Substitutions in a minibinder against a VapC45 PIN-like domain protein

The starting design was a 64-residue minibinder that laid two helices against a VapC45 PIN-like domain-containing protein from Acidobacteriota.

Target sequence, possibly a single domain of the protein: MKQPEPLTFFLDRSLGKQTVAGALRNAGVLAEVHDDHFAPDAKDQEWLPEVGKRRWIVLTKDRRFHNRLLEITAIARSNVRVFKLTASGIQGQEMASIFVHAIRKISRVAIGNPAPFIATVTRSGAVSVVLSAAKLKRYKLG

Starting design: GLKGLSPGELKAALKELRRVEKKYAKLFDKVEAANDNGDISDAEFKRQTRDVADKFLVPIDPFA

The two are predicted to dock like this:
Amino acid sequence: MKQPEPLTFFLDRSLGKQTVAGALRNAGVLAEVHDDHFAPDAKDQEWLPEVGKRRWIVLTKDRRFHNRLLEITAIARSNVRVFKLTASGIQGQEMASIFVHAIRKISRVAIGNPAPFIATVTRSGAVSVVLSAAKLKRYKLG
Amino acid sequence: GLKGLSPGELKAALKELRRVEKKYAKLFDKVEAANDNGDISDAEFKRQTRDVADKFLVPIDPFA
């Protein structure tokens, strides 16, 4: 009898090394941290393909829009599911609280929507897909 | 697509792409800040961010 594969969440450098990962692990969630797997200066285009091969789900708080097309293309080509926290001005414990509160919704979205996609997580923990796999299709080739 | 462009056409297309990215980045920032400040609901945030995303992707393919 097959059992569902557990989801693994990958925390990029914007979420730090300890507080968010610790809180997710205490809630029974598999969490991996960027610096355990990649050099601190690894670019998104370097680590995203590896994360995609492992089918890990990216959590991030990067709200800057620099190089958005390059980021979108790398996510699409790497077949990655990304959840971006949109809350600003928060400390690690507040970030951890938001992700732990939202993790069931995040998991349902990750299971219920095909990769790749980019979704948002708000301060209140609302989760929605902004760029679906259908919308990202044009960026997977070329 | 981008294949078949001369070097001059490619340079112009990339410049226009960067201009459009900057414009839509500002629109995303505005909507995200409004939600984070409590000025718009999560439901309105979902609607507005999807609208911005739809407009952002349409203008970046000048040769399709």
């Amino acid at each position: 009898m097959k059992q569902p594969e557990p989801l693994t969440f990958f925390l990029d450098r914007s979420l730090g090394k300890q507080t968010v990962a610790g809180a997710l692990r205490n809630a029974g969630v598999l969490a991996e941290v960027h610096d355990d797997h990649f050099a601190p200066d690894a670019k998104d285009q370097e680590w995203l393909p590896e994360v995609g091969k492992r089918r890990w789900i990216v959590l991030t708080k990067d709200r800057r829009f620099h190089n958005r097309l390059l980021e979108i293309t790398a996510i699409a080509r790497s077949n990655v599911r990304v959840f971006k926290l949109t809350a600003s001005g928060i400390q690690g414990q507040e970030m951890a609280s938001i992700f732990v509160h939202a993790i069931r919704k995040i998991s349902r979205v990750a299971i219920g929507n095909p990769a790749p996609f980019i979704a948002t997580v708000t301060r209140s923990g609302a989760v929605s897909v902004v760029l679906s796999a259908a919308k990202l299709k044009r960026y997977k080739l070329g | 697509g981008l294949k078949g462009l001369s070097p001059g056409e490619l340079k112009a297309a990339l410049k226009e792409l960067r201009r459009v990215e900057k414009k839509y980045a500002k629109l995303f920032d505005k909507v995200e800040a409004a939600n984070d400040n409590g000025d718009i609901s999560d439901a309105e945030f979902k609607r507005q961010t999807r609208d911005v995303a739809d407009k952002f992707l349409v203008p970046i393919d000048p040769f399709a």

All structures and changes in binding described here came from computation, not measurement.

On binder helix 1, L17 and E21 rested against target L69, and E21 hydrogen-bonded to its backbone. Further along, E32 and D36 met the target loop from T86 to S88. Helix 2 crossed the target's strands with D42, F45, K46, R50 and A53. It then reached a target helix, where D54 and D61 formed salt bridges with target K135 and R138, and L57 lay against target Y139. This design was the first reference, the running best on which each new design was built and against which it was judged.

L17M with A25R was predicted to bind far worse. In the reference, L17 leaned on target L69, while A25 only grazed target F65 and R68. The variant could not be placed reliably, so its contacts were unknown. A long, positive side chain beside target R68 may have been unwelcome, but its effect could not be separated from that of the methionine.

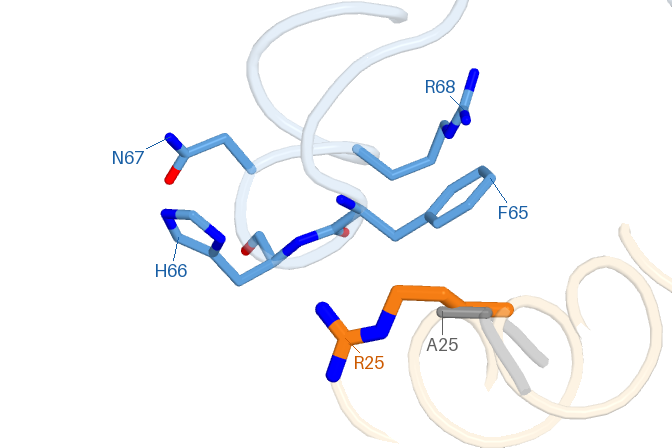
A25R near target F65, H66, N67 and R68, with the old side chain in gray, the new one in orange and target residues in blue. Dashes in these pictures mark polar contacts in a single prediction; only those that persist from model to model count as bonds in the text.

N35H with D36E was strongly disfavored by the calculation. N35 had only brushed target T122, but D36 had touched target A87, hydrogen-bonded to the side chain and backbone of S88, and paired with R123. No dependable pose emerged. Glutamate keeps the charge but adds a methylene, which may have pushed the carboxylate out of this network, although the histidine could also have contributed.

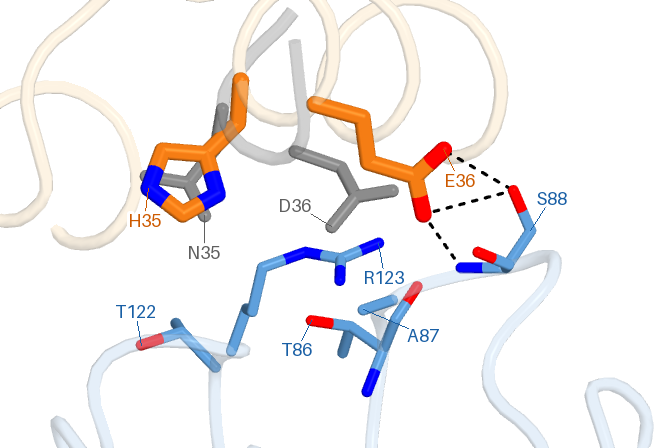
N35H and D36E beside target A87, S88, T122 and R123.

E32M with D36V was predicted to weaken binding greatly. E32 had lain against target T86, near the polar network of D36, and the variant's position was uncertain. Both acids became hydrophobic, and valine's side chain can form neither hydrogen bonds with target S88 nor a salt bridge with R123, a plausible source of the loss.

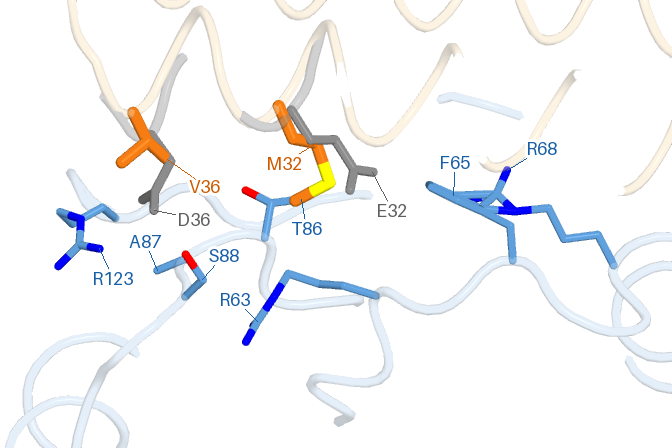
E32M and D36V overlaid on the reference pose, near target R63, T86, S88 and R123.

The calculation heavily disfavored L17I with E21F. Both original residues had touched target L69, and no trustworthy arrangement was found for their replacements. Phenylalanine might seem a natural partner for leucine, but its ring cannot reproduce the hydrogen bond from E21 to the target backbone. Isoleucine, branched close to the main chain, may also have fitted less well.

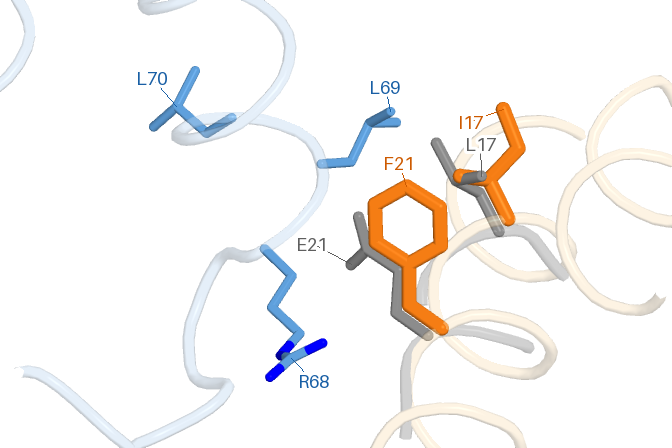
L17I and E21F on the reference pose, beside target R68, L69 and L70.

A design carrying E21R and D42E was predicted to bind much worse. D42 had hydrogen-bonded to target T122 and S124 and rested on A126. Without a settled pose, the cause could only be inferred: the longer acid may have overshot those hydroxyls, and R21 put a positive charge near target R68, where a carboxylate had engaged the backbone.

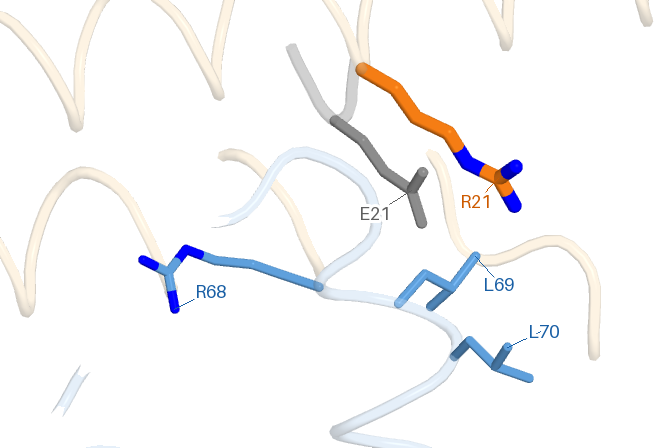
E21R beside target R68, L69 and L70.

R50I with L57Y was predicted to weaken binding sharply. R50 had hydrogen-bonded to the backbone of target V129, and L57 had nestled against target L131 and Y139. The new contacts could not be established. Isoleucine has no side-chain donor for that bond, and tyrosine may have been too large for the leucine's place.

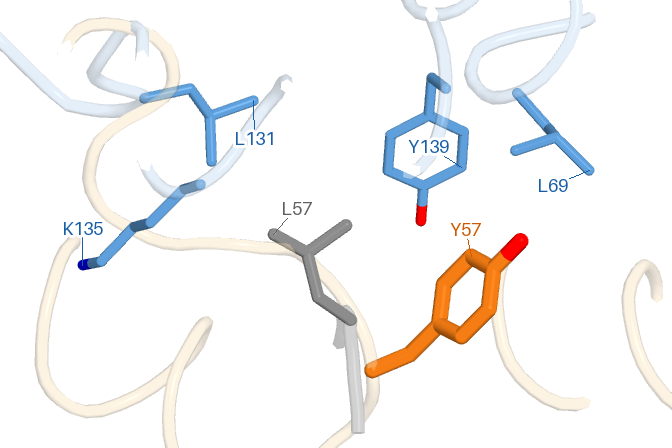
L57Y overlaid on the reference pose, among target L69, L131, K135 and Y139.

E21D alone was strongly disfavored by the calculation. The binder no longer had a well-defined position. Because aspartate retains the charge, the result suggested that reach mattered: a side chain shorter by one carbon may have fallen short of the backbone of target L69.

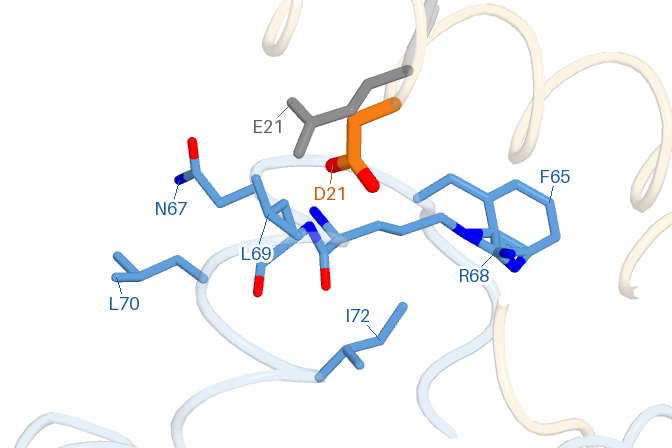
E21D on the reference pose, near target N67, R68, L69 and L70.

L17M with E21D was predicted to bind worse. Both residues facing target L69 changed, and placement was again uncertain. The loss was smaller than with E21D alone, so flexible methionine may have compensated in part, though no contacts were available to show how.

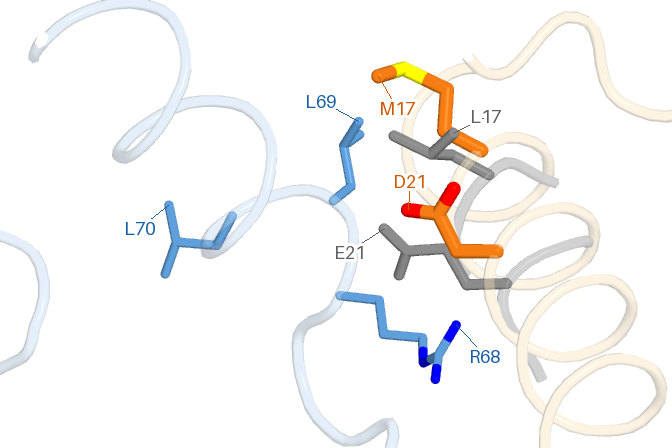
L17M and E21D superimposed on the reference pose, beside target R68, L69 and L70.

R50Q with D54E was predicted to bind far better. Q50 kept the hydrogen bond to the backbone of target V129, while E54 kept the salt bridge with target K135 and also packed against it. The binder's tail joined in, with P62 meeting target Y139 and F63 meeting R138 and L141. Glutamine may have helped by preserving a donor while removing positive charge near a basic surface, but neither substitution was tested alone. Both were carried into the new reference.

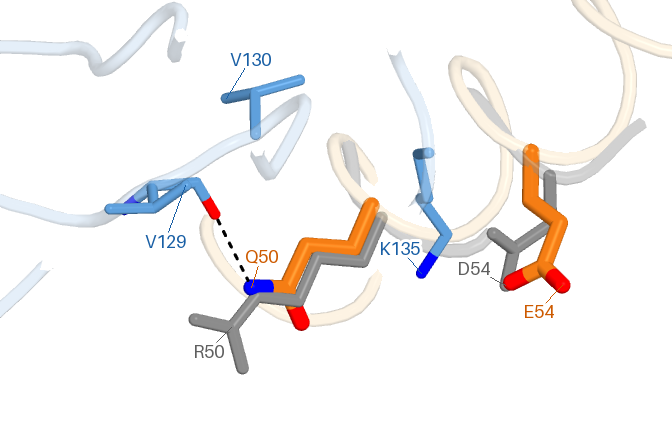
R50Q and D54E with target V129, V130 and K135.

E21Q was predicted to weaken binding greatly. In this reference, E21 lay against target R68 and still hydrogen-bonded to the backbone of L69, whereas the variant gave no reliable complex. Glutamine has about the same reach but no charge. Taken with E21D, this suggested that the site preferred length and negative charge together.

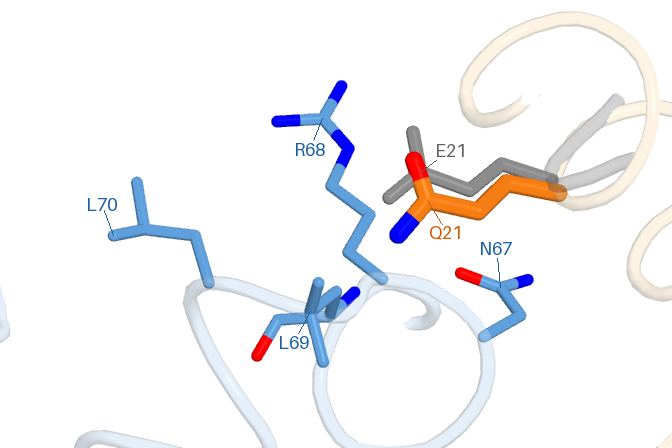
E21Q on the reference pose, near target N67, R68, L69 and L70.

The calculation favored T49N. T49 had scarcely reached target V130, but N49 packed against it, and neighboring Q50 now did too. Elsewhere, E32 lost a hydrogen bond to target H66, and F45 lost contact with target T86. A closer fit of helix 2 against the strand, perhaps allowed by removing threonine's branch, apparently outweighed those losses. This design became the reference.

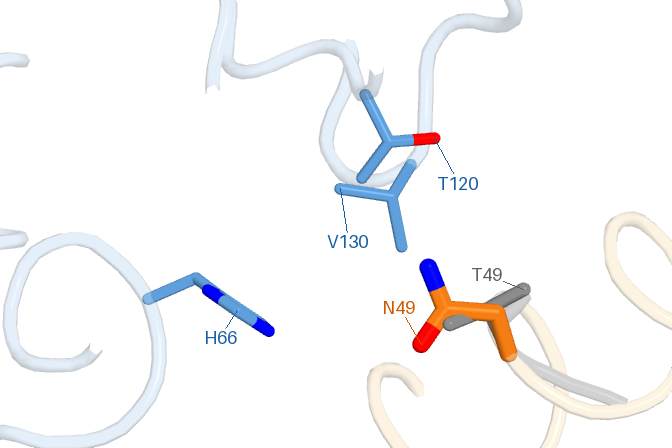
T49N with target H66, T120 and V130.

E32P with F56L was predicted to bind far worse. By now E32 formed salt bridges with target R63 and K84 as well as touching T86, and F56 rested on target N67 and I72. The variant could not be positioned with confidence. Proline removes the charge and tends to disrupt helices, while leucine offers less surface than phenylalanine, so either could have been responsible.

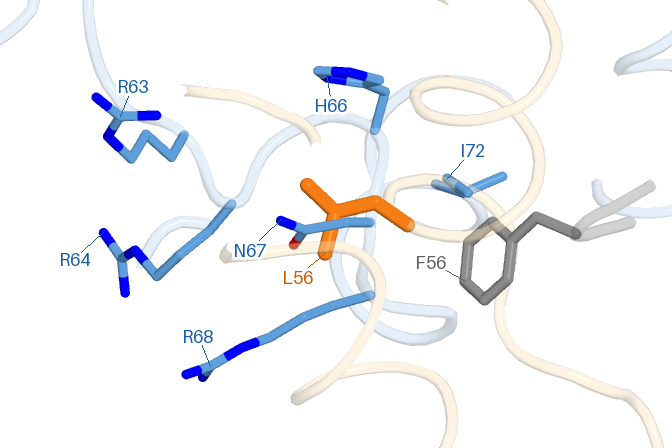
F56L overlaid on the reference pose, near target H66, N67, R68 and I72.

E54G was heavily disfavored by the calculation. Glycine left no side chain to pack or pair with target K135, and no dependable pose remained. Its flexibility may also have destabilized helix 2, so the loss need not have been purely electrostatic.

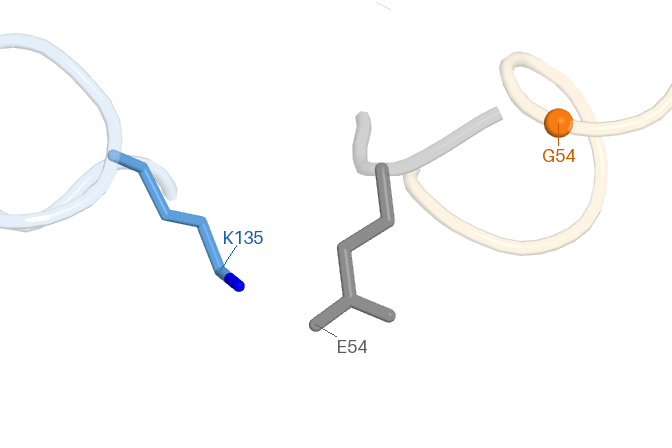
E54G on the reference pose, opposite target K135.

With E21V, the binder was predicted to bind much worse. Its placement was unresolved, but short, nonpolar valine could neither complement the charge of target R68 nor replace the hydrogen bond to the backbone of L69. This agreed with the earlier single substitutions at this position.

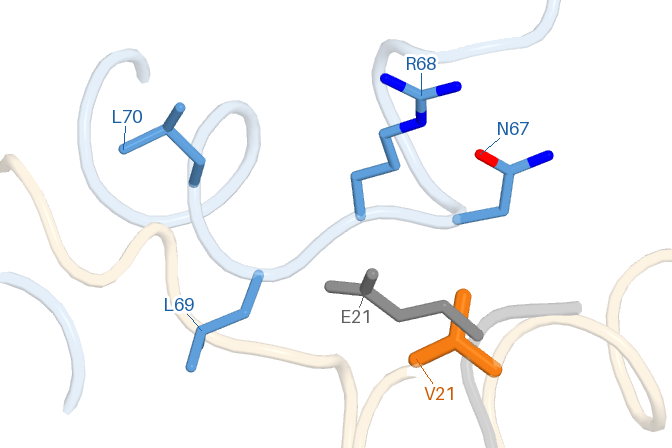
E21V superimposed on the reference pose, beside target N67, R68, L69 and L70.

E32R with L57Y was predicted to weaken binding severely. No reliable pose showed the new contacts, but R32 reversed a charge that had paired with target R63 and K84, making repulsion likely. Tyrosine again replaced the leucine against target L131 and Y139. Both designs containing L57Y fared poorly, yet each carried another substitution that could explain the result.

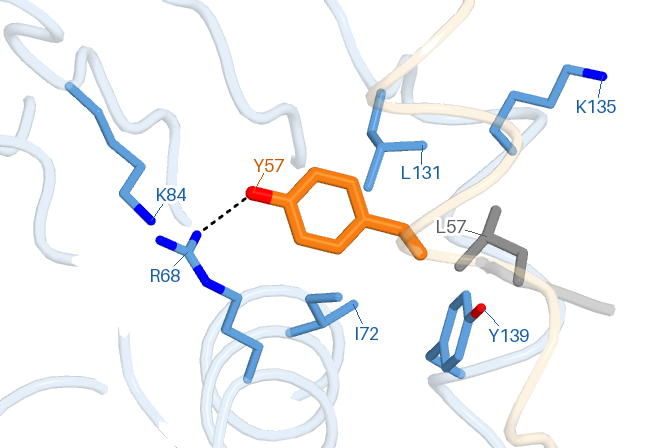
L57Y with target I72, L131, K135 and Y139.

E54D with P59A was predicted to strengthen binding. D54, the starting residue restored, kept the salt bridge with target K135 but gave up the packing. Neither P59 nor A59 made lasting contact with the target. The Q50 hydrogen bond moved from the backbone of target V129 to that of V130, and A64 reached target Y139. Meanwhile, D36 lost its bond to the side chain of target S88, and A53 left target L131. These mixed changes did not clearly explain the gain. Removing proline may have let helix 2 settle more regularly, but that substitution was not isolated. Both passed into the new reference.

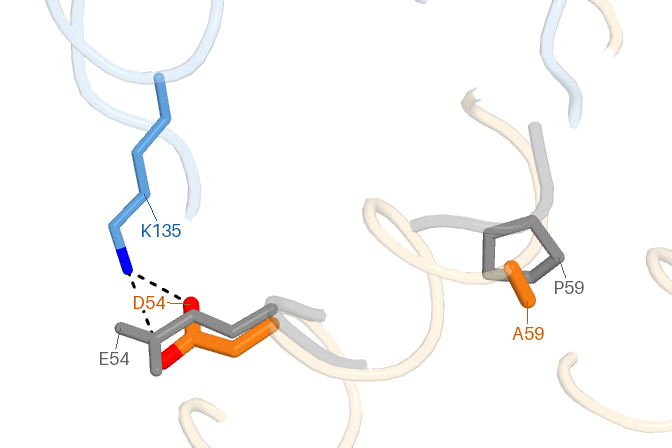
E54D and P59A, shown with target K135.

L17A with E21S was disfavored by the calculation. A17 no longer held contact with target L69. S21 only skimmed target N67, R68 and L69, without the packing or backbone hydrogen bond that glutamate had provided. Both side chains were probably too short to hold this part of the target, and the reference was retained.

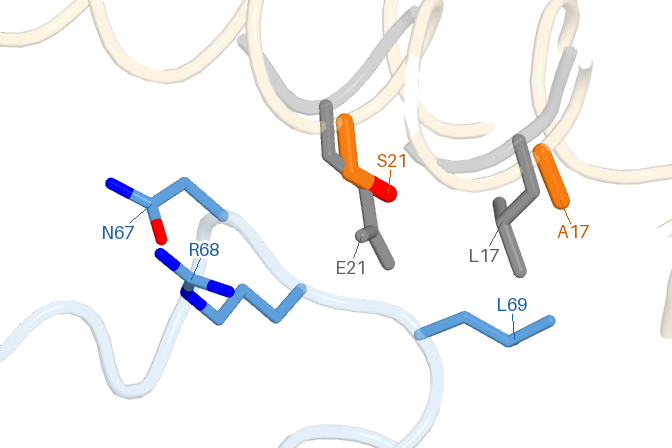
L17A and E21S beside target N67, R68 and L69.

The best design overall was the one produced by E54D with P59A. It differed from the start by T49N, R50Q and P59A, had a confidently modelled interface, and was predicted to bind far better than the starting design.

Final design: GLKGLSPGELKAALKELRRVEKKYAKLFDKVEAANDNGDISDAEFKRQNQDVADKFLVAIDPFA

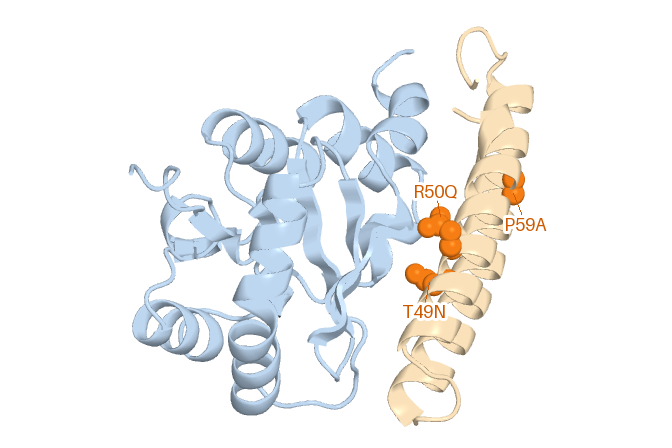
The final complex, with the target in pale blue, the binder in pale orange and the side chains changed by T49N, R50Q and P59A as orange spheres.

Against this target, the predictions favored acidic side chains facing its basic residues: E21 beside target R68 and the L69 backbone, D29 and E32 at R63, E32 also at K84, D36 at R123, and D61 at R138. The evidence was clearest for glutamate at position 21, while position 54 accepted either acid opposite target K135. Along the target's strands, the favored designs kept D42 near T122 and S124 and placed neutral amides at binder positions 49 and 50 against target V130. Hydrophobic packing came from L17 and I60 on target L69, L57 on L131 and Y139, F28 on H66 and N67, F45 on T122, and F56 on N67 and I72. The best design also had alanine in place of proline at position 59.

The predictions argued against shortening or neutralizing E21 and against glycine at 54. With less certainty, because these substitutions came in pairs, they also discouraged lengthening D36 or D42, removing the acids at 32 and 36, putting tyrosine at 57, and introducing arginine opposite the target's own positive charges.